Designing an antibody Fv against a hydantoinase/oxoprolinase N-terminal domain protein

A phenylalanine near the end of a helix marks this site, offering a nonpolar ring among largely basic neighbours. It belongs to the target, a hydantoinase/oxoprolinase N-terminal domain-containing protein from Eurotiales, of which this sequence may be a single domain.

Target sequence: MATTGRGIRVAIDRGGTFTDCIGNPGTGKLEDDIVIKLLSEDPENYDDAPLEGIRRLLSKFTGRNIRRGNR

Starting Fv: VH: QVQLVQSGAEVKKPGSSVKVSCKASGGSFILEHLSWVRQAPGQGLEWMGGISVLLGTTNYAQKFQGRVTITADESTSTAYMELSSLRSEDTAVYYCARVEKYDSPDSDYFSFAIDIWGQGTTVTVSS VL: QSALTQPASVSASPGQSITISCTGTSSDVGGYGYVSWYQQHPGKAPKLLIFDVSKRPSGVSHRFSGSKSGNTASLTISGLQAEDEADYYCSSSEDANYFVFGTGTKVTVL

Backbone model:
């Protein structure tokens, strides 16, 4: 039984206003998707919306805090 | 919308084992983090252990290490807690519980709390 | 794994305010072990009142508030009502797979 490497899949679509982040735990089922929508520019809270989206997705999947890097 | 429904009450003899089930509905079971919490009569809440369904990893309170086993069956959306070598002091209500992950946009962390509780399963251990 | 310390009981008259303390250590309440609070009426499962120290889930009355200072978290119930008579538990957690509960406080409405 694998404890990691379940093939978590992430798709990021950066638009002008919003960045859409979708994660799937490797099941390919739409009901297992986690969807996060971020502002593409939010410099008070993060420098890079795609990276912040990935951080939030991984934290949700693992149940552990994935901290932001230096700001 | 997630609901947790547990198996029925059990009466057990000392030295035996009990396995309590917890069926989840209304959500995505693979994404769940579940805890088991017990409460002896007239006593407080006691965390026993938890499981990440996706990762398959478990963590147990030291008091129960070696006697408790928590598992999850993805095909039936059901988690299980098995407690072995039962004693009279194991008489309690056993809850399964969903852990929610709370994002804080103004900070570097998620916080965690139990937002959904099963109805509880009474286990009575008597000779 | 020591339980977090709470007073065994607290009582007050309707309309008054009470505060329930929850004391841990610098490794939990005073650190990254963010506190949640639960209400439990007799014979029922617990219900989440407060998460992330001070935040209320949807549907929880504004009469419930939470705070933290040092190693001690506090739950305040203002405008005490008869239905607030219940047991209250704090809990601390740094991740989804580990929780420590407080010893519990019975609130009596006089």
């Amino acid at each position: 039984m694998a404890t990691t490497g379940r093939g978590i899949r992430v798709a990021i679509d950066r638009g002008g206003t919003f960045t859409d982040c979708i994660g799937n735990p490797g099941t390919g089922k739409l009901e297992d998707d986690i969807v996060i929508k971020l502002l593409s520019e939010d410099p008070e809270n993060y420098d890079d919306a795609p990276l912040e989206g990935i951080r939030r997705l991984l934290s949700k999947f693992t149940g552990r805090n994935i901290r932001r890097g230096n700001r | 919308q997630v609901q947790l429904v547990q198996s029925g009450a059990e009466v057990k003899k000392p030295g035996s084992s009990v396995k309590v089930s917890c069926k989840a509905s209304g959500g995505s079971f693979i994404l769940e983090h579940l805890s088991w919490v017990r409460q002896a009569p007239g006593q407080g809440l006691e965390w026993m252990g938890g499981i990440s369904v996706l990762l398959g990893t478990t963590n147990y309170a030291q008091k129960f290490q070696g006697r408790v086993t928590i598992t999850a069956d993805e095909s039936t959306s059901t988690a299980y807690m098995e407690l072995s070598s039962l004693r009279s002091e194991d008489t309690a209500v056993y809850y399964c519980a969903r852990v929610e992950k709370y994002d804080s946009p103004d900070s570097d962390y998620f916080s965690f709390a139990i937002d959904i509780w099963g109805q509880g399963t009474t286990v009575t251990v008597s000779s | 794994q020591s339980a977090l310390t709470q007073p065994a009981s607290v009582s007050a008259s309707p309309g008054q305010s009470i505060t329930i303390s929850c004391t841990g250590t610098s490794s939990d309440v005073g650190g990254y072990g963010y506190v949640s609070w639960y209400q439990q009426h007799p014979g029922k499962a617990p219900k989440l009142l407060i998460f992330d120290v001070s935040k209320r889930p949807s549907g929880v009355s504004h009469r419930f508030s939470g705070s933290k200072s040092g190693n001690t978290a506090s739950l305040t119930i203002s405008g005490l009502q008869a239905e607030d008579e219940a047991d209250y538990y704090c809990s601390s957690s740094e991740d989804a797979n580990y929780f420590v509960f407080g010893t519990g406080t019975k609130v009596t409405v006089l």

All structures and binding effects described here are inferred by computation, and none has been measured. HC and LC mark the binder's heavy and light chains, and numbering runs sequentially along each chain.

In the starting model, CDR-H1 and CDR-H2 gather around that phenylalanine, target F61. CDR-H3 lies along target R56, S59 and K60 in the same helix and reaches the following loop, G63 to R68, which CDR-L3 also touches.

1. The first candidate combines HC L31->I and HC H33->S in CDR-H1. The leucine rests against target P25, D32, I34 and F61, while the histidine touches T62 and G63 and hydrogen-bonds to the T62 backbone. When both mutations enter the starting design, predicted binding is greatly weakened. No reliable pose emerges. Serine may be too short to replace the histidine, or branched isoleucine may fit poorly, but the effects cannot be separated.

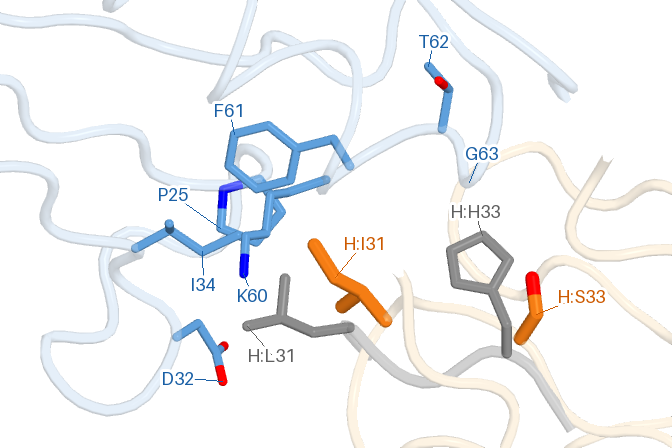
HC L31->I and H33->S, laid onto the earlier pose near target D32, F61 and T62, with old side chains gray, new ones orange and target residues blue. In every panel, a dashed line is a polar contact in that particular model; only those that persist from model to model count as bonds in the text.

2. HC S28->D replaces a CDR-H1 serine that hydrogen-bonds to target D32. If this mutation were made, binding would probably be compromised, so the serine stays. The model cannot place this candidate with confidence, but repulsion between two neighbouring carboxylates is a plausible cause.

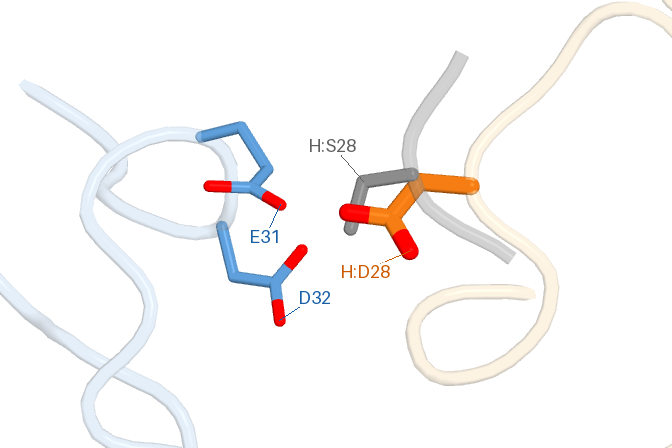
HC S28->D beside target E31 and D32.

3. HC L55->K and HC F110->T alter two loops. The CDR-H2 leucine touches target T62, and the CDR-H3 phenylalanine lies across R56, S59 and K60, with its backbone bonded to N65. This variant is predicted to lose much of its affinity and is dropped. Its pose is uncertain. Both mutations give up nonpolar packing against the helix, and either could be responsible.

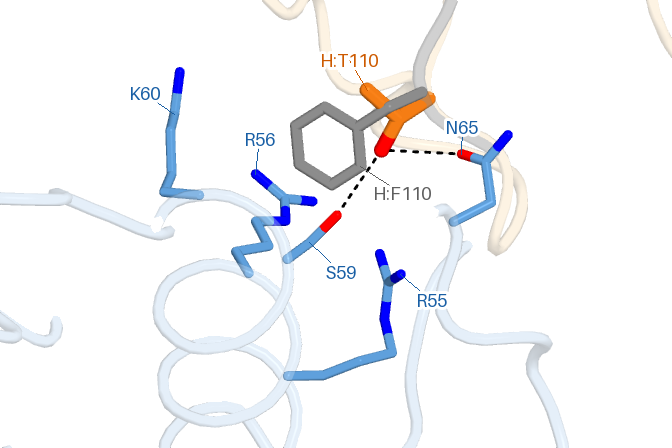
HC F110->T with target R56, S59, K60 and N65.

4. HC L31->R returns to the leucine that contacts target P25, D32, I34 and F61. If you make this mutation, predicted binding stays about where it is, and the starting design remains the running best. Arginine loses P25, keeps the other partners and hydrogen-bonds to the target D33 backbone. Its long aliphatic stem probably stands in for leucine, and contacts gained elsewhere bring no clear benefit.

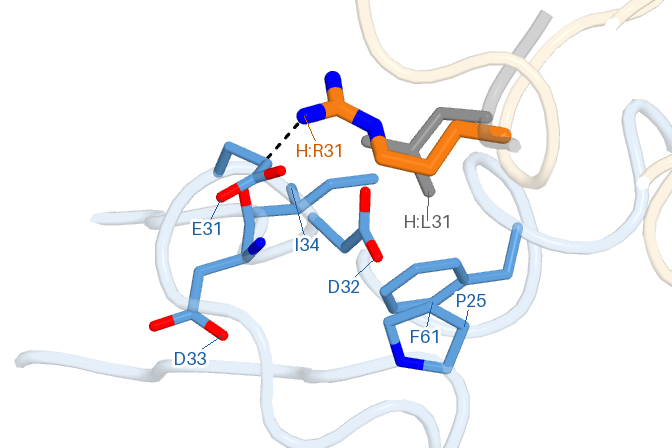
HC L31->R among target D32, D33, I34 and F61.

5. HC S107->R changes a CDR-H3 serine that only grazes target R68. When it is introduced into the running best, computed binding is essentially unchanged, and the mutation is not kept. The arginine also just brushes R68, so this position probably leaves room for like charges to avoid each other.

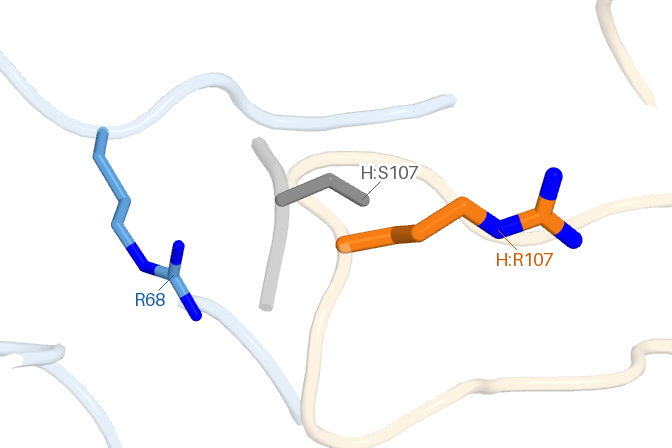
HC S107->R near target R68.

6. HC Y109->L and HC F110->Y change neighbours in CDR-H3. The old tyrosine scarcely reaches target N65 and R67, while the phenylalanine covers R56, S59 and K60. If both were made, binding would probably improve, and this candidate becomes the running best. HC L109 settles against N65 and R67. HC Y110 keeps the ring contacts and the backbone bond to N65, and adds a hydrogen bond to the R56 backbone. Closer packing and the new hydroxyl may both help, though neither is tested alone.

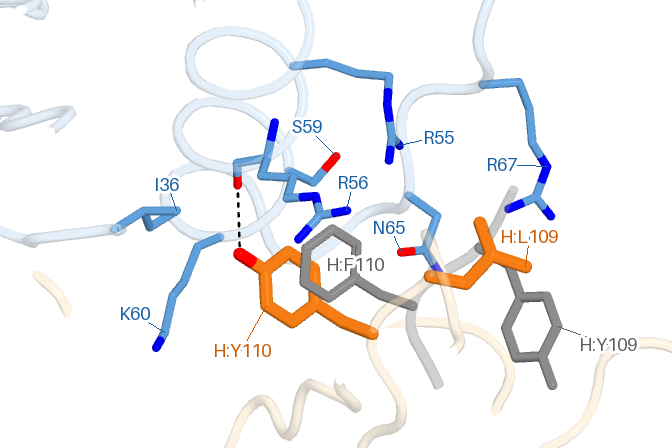
HC Y109->L and F110->Y with target R56, S59, K60, N65 and R67.

7. HC H33->F replaces the histidine that touches target T62 and G63 and bonds to the T62 backbone. The variant is expected to roughly keep its affinity, and is not carried forward. Phenylalanine preserves the packing without the hydrogen bond, suggesting that a ring here matters more than that particular bond.

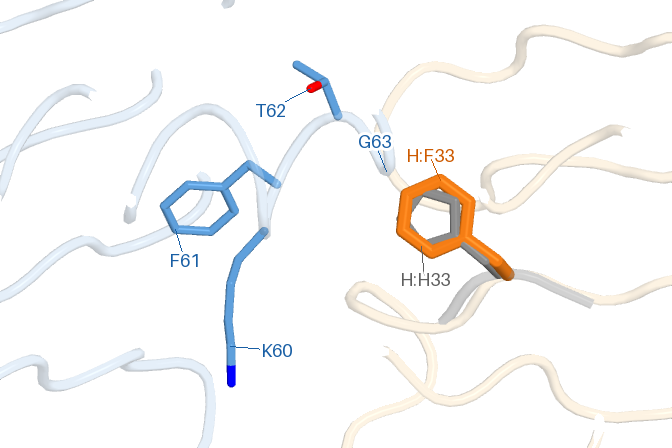
HC H33->F beside target T62 and G63.

8. HC F112->Y and LC D95->S face the loop after the target helix. In the running best, the CDR-H3 phenylalanine contacts target G63 and N65, and the CDR-L3 aspartate lies against R64. Make both, and predicted binding falls sharply, so the pair is discarded. There is no dependable pose to explain why. The added hydroxyl might crowd the loop, or R64 might need its acidic neighbour.

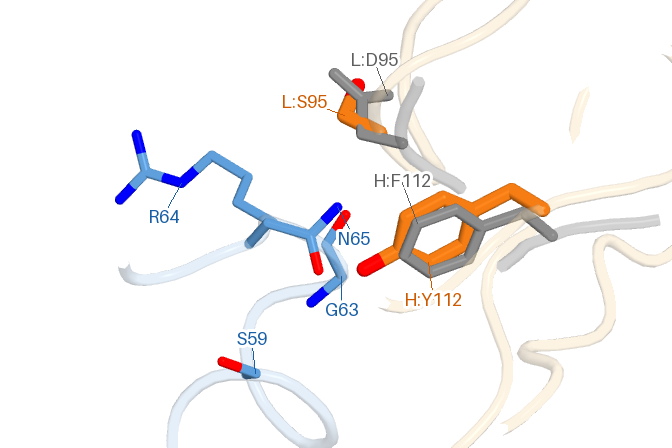
HC F112->Y and LC D95->S with target G63, R64 and N65.

9. HC L55->F enlarges the CDR-H2 leucine resting on target T62. When it enters the running best, modelled binding hardly changes, and leucine is retained. The ring reaches target I8 and F61 as well as T62. There seems to be room for it, but touching more of the target need not mean holding it better.

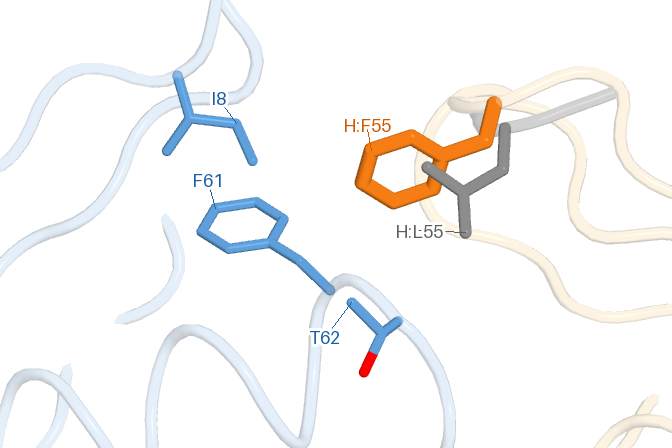
HC L55->F with target I8, F61 and T62.

10. HC E32->K in CDR-H1 comes with LC N97->S in CDR-L3. The glutamate has no consistent target contact, and the asparagine only skims target T62, G63 and R64. Were both changed, binding would probably be severely compromised, so neither is adopted. No trustworthy pose results, and the old contacts do not explain the loss. One possibility is that reversing a negative charge is costly near so basic a surface.

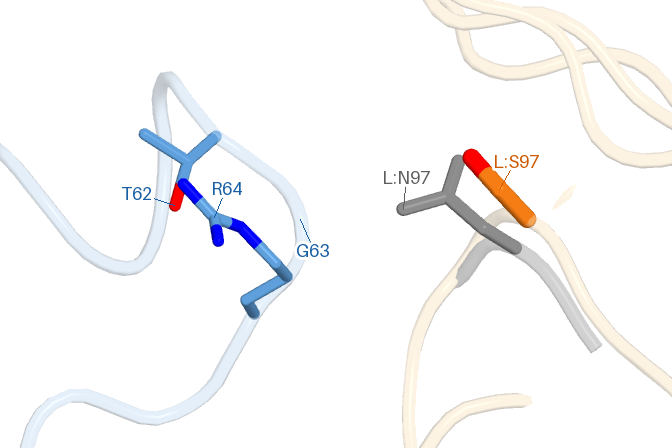
LC N97->S near target T62, G63 and R64.

11. HC L31->N is paired with LC G33->E in CDR-L1. The leucine still sits against target P25, D32, I34 and F61, while the glycine makes no lasting contact. This variant gains predicted affinity and becomes the running best. HC N31 keeps F61 and hydrogen-bonds to the D32 backbone, and HC I30 picks up target T27. LC E33 finds no steady partner, though its charge could attract the basic site from a distance. Either mutation may account for the gain.

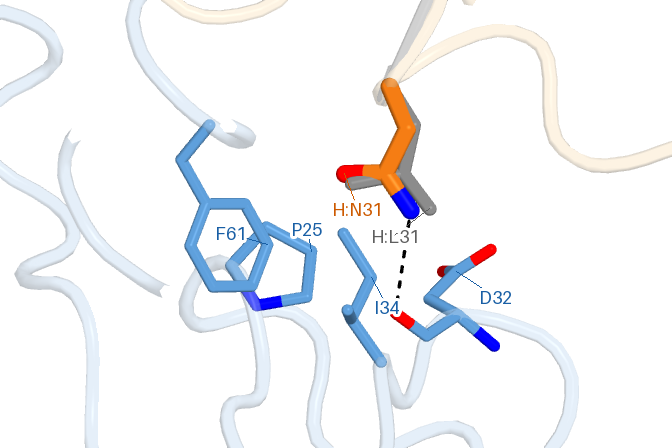
HC L31->N with target P25, D32, I34 and F61.

12. HC K101->P replaces a CDR-H3 lysine lying against target K60. If you make this mutation, computed binding goes up, giving a new running best. Proline still touches K60. HC H33 shifts its hydrogen bond from the target T62 backbone to that of K60, and HC I30 lets go of T27. Proline probably helps by stiffening the loop, by removing a positive charge beside K60, or both.

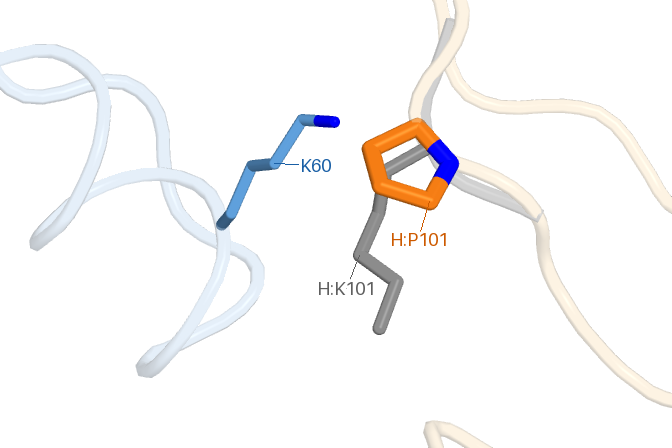
HC K101->P beside target K60.

13. HC P101->G removes the proline ring that now contacts target K60. When it is introduced, predicted binding weakens, so proline stays. Glycine makes a backbone hydrogen bond to K60, and the LC E94 backbone makes one to N65. Salt bridges also appear from HC E100 to target K60 and from HC D103 to target R56. These gains do not explain the result, which may reflect lost packing and the cost of ordering a more flexible loop.

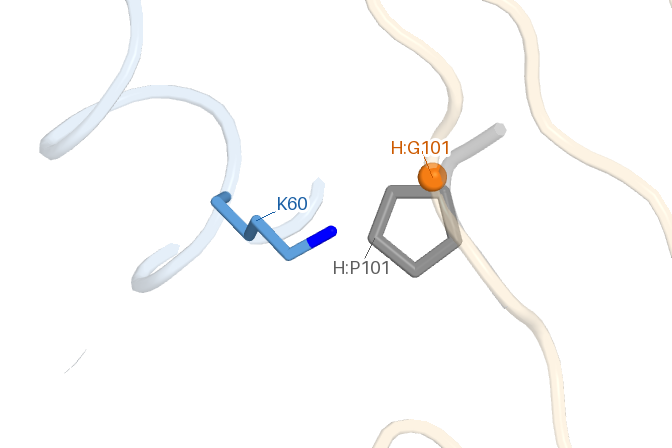
HC P101->G beside target K60.

14. HC I30->Y is combined with HC P101->G. The CDR-H1 isoleucine touches target P25 and D32, and the proline touches K60. If both were made, binding would probably suffer badly, and the running best stands. Tyrosine trades P25 and D32 for T27, while glycine again bonds to K60 through its backbone. The loss exceeds that of the glycine alone, suggesting that the bulky ring fits poorly, at least in this background.

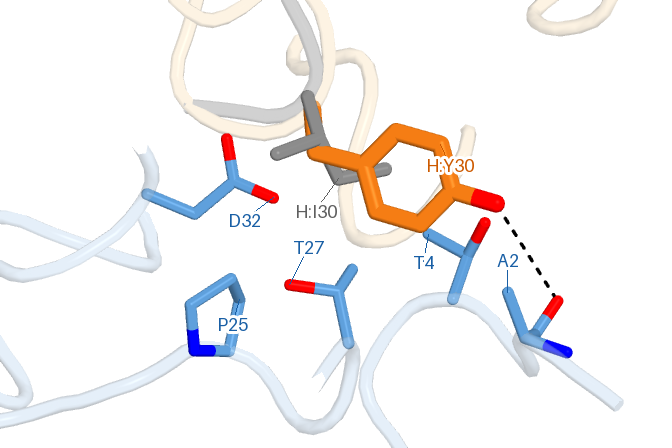
HC I30->Y with target P25, T27 and D32.

15. HC N31->W comes with HC D108->T in CDR-H3. The asparagine touches target F61 and bonds to the D32 backbone. The aspartate forms a salt bridge with target R68, and its backbone bonds to R55. The variant is predicted to lose affinity and is set aside. Tryptophan keeps the asparagine's contacts and adds P25 and I34. Threonine keeps the R55 bond and touches N45, but loses R68. The missing salt bridge is a likely cause, although a cost from tryptophan cannot be excluded.

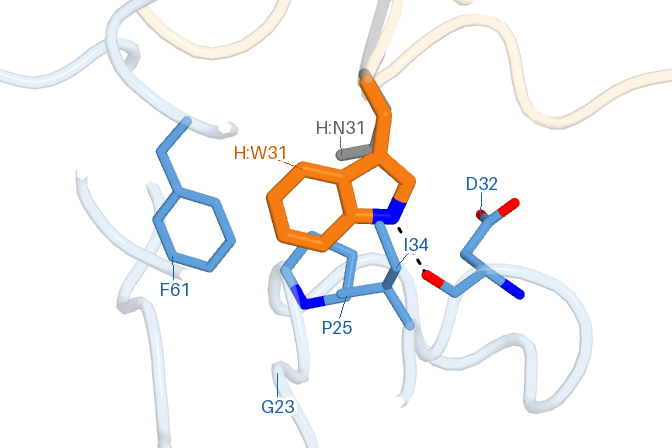
HC N31->W with target P25, D32, I34 and F61.

The best design overall is candidate 12, which carries HC L31->N, K101->P, Y109->L and F110->Y together with LC G33->E. It is predicted to bind far better than the start, and its interface is modelled with moderate confidence.

Final Fv: VH: QVQLVQSGAEVKKPGSSVKVSCKASGGSFINEHLSWVRQAPGQGLEWMGGISVLLGTTNYAQKFQGRVTITADESTSTAYMELSSLRSEDTAVYYCARVEPYDSPDSDLYSFAIDIWGQGTTVTVSS VL: QSALTQPASVSASPGQSITISCTGTSSDVGGYEYVSWYQQHPGKAPKLLIFDVSKRPSGVSHRFSGSKSGNTASLTISGLQAEDEADYYCSSSEDANYFVFGTGTKVTVL

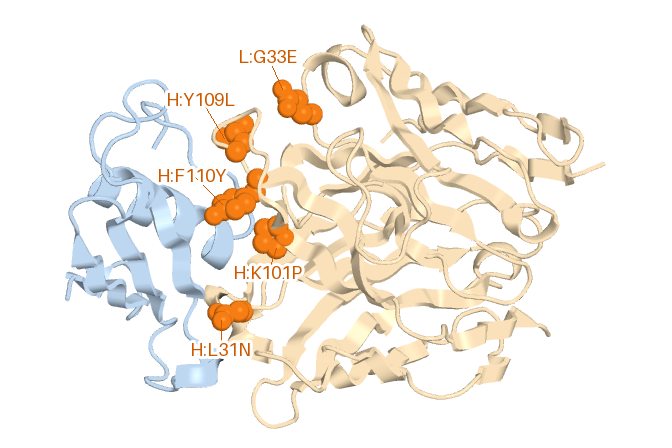
The whole final complex, with the target pale blue, the binder pale orange and side chains that differ from the start as orange spheres.

What does this target want from a binder? Along its basic helix and the following loop, the predictions favor an aromatic ring at HC 110 over target R56, S59 and K60, best seen as tyrosine paired with leucine at HC 109. They favor proline at HC 101 over both lysine and glycine. They also support keeping HC D108 by target R68, LC D95 by R64 and HC F112 on G63, though these are changed only in double mutants.

Around target F61, the favored arrangement has serine at HC 28 bonding to target D32, isoleucine at HC 30, and nonpolar side chains at HC 54 and 55. HC 33 accepts either histidine or phenylalanine. HC 31 tolerates varied chemistry and does best as asparagine in the company of LC E33.

The predictions argue against an acid at HC 28, glycine at HC 101 and probably tyrosine at HC 30. Extra positive charge never clearly helps, and every candidate that removes an acidic residue fares worse, always alongside another mutation. Extra contacts alone are a poor guide to predicted binding.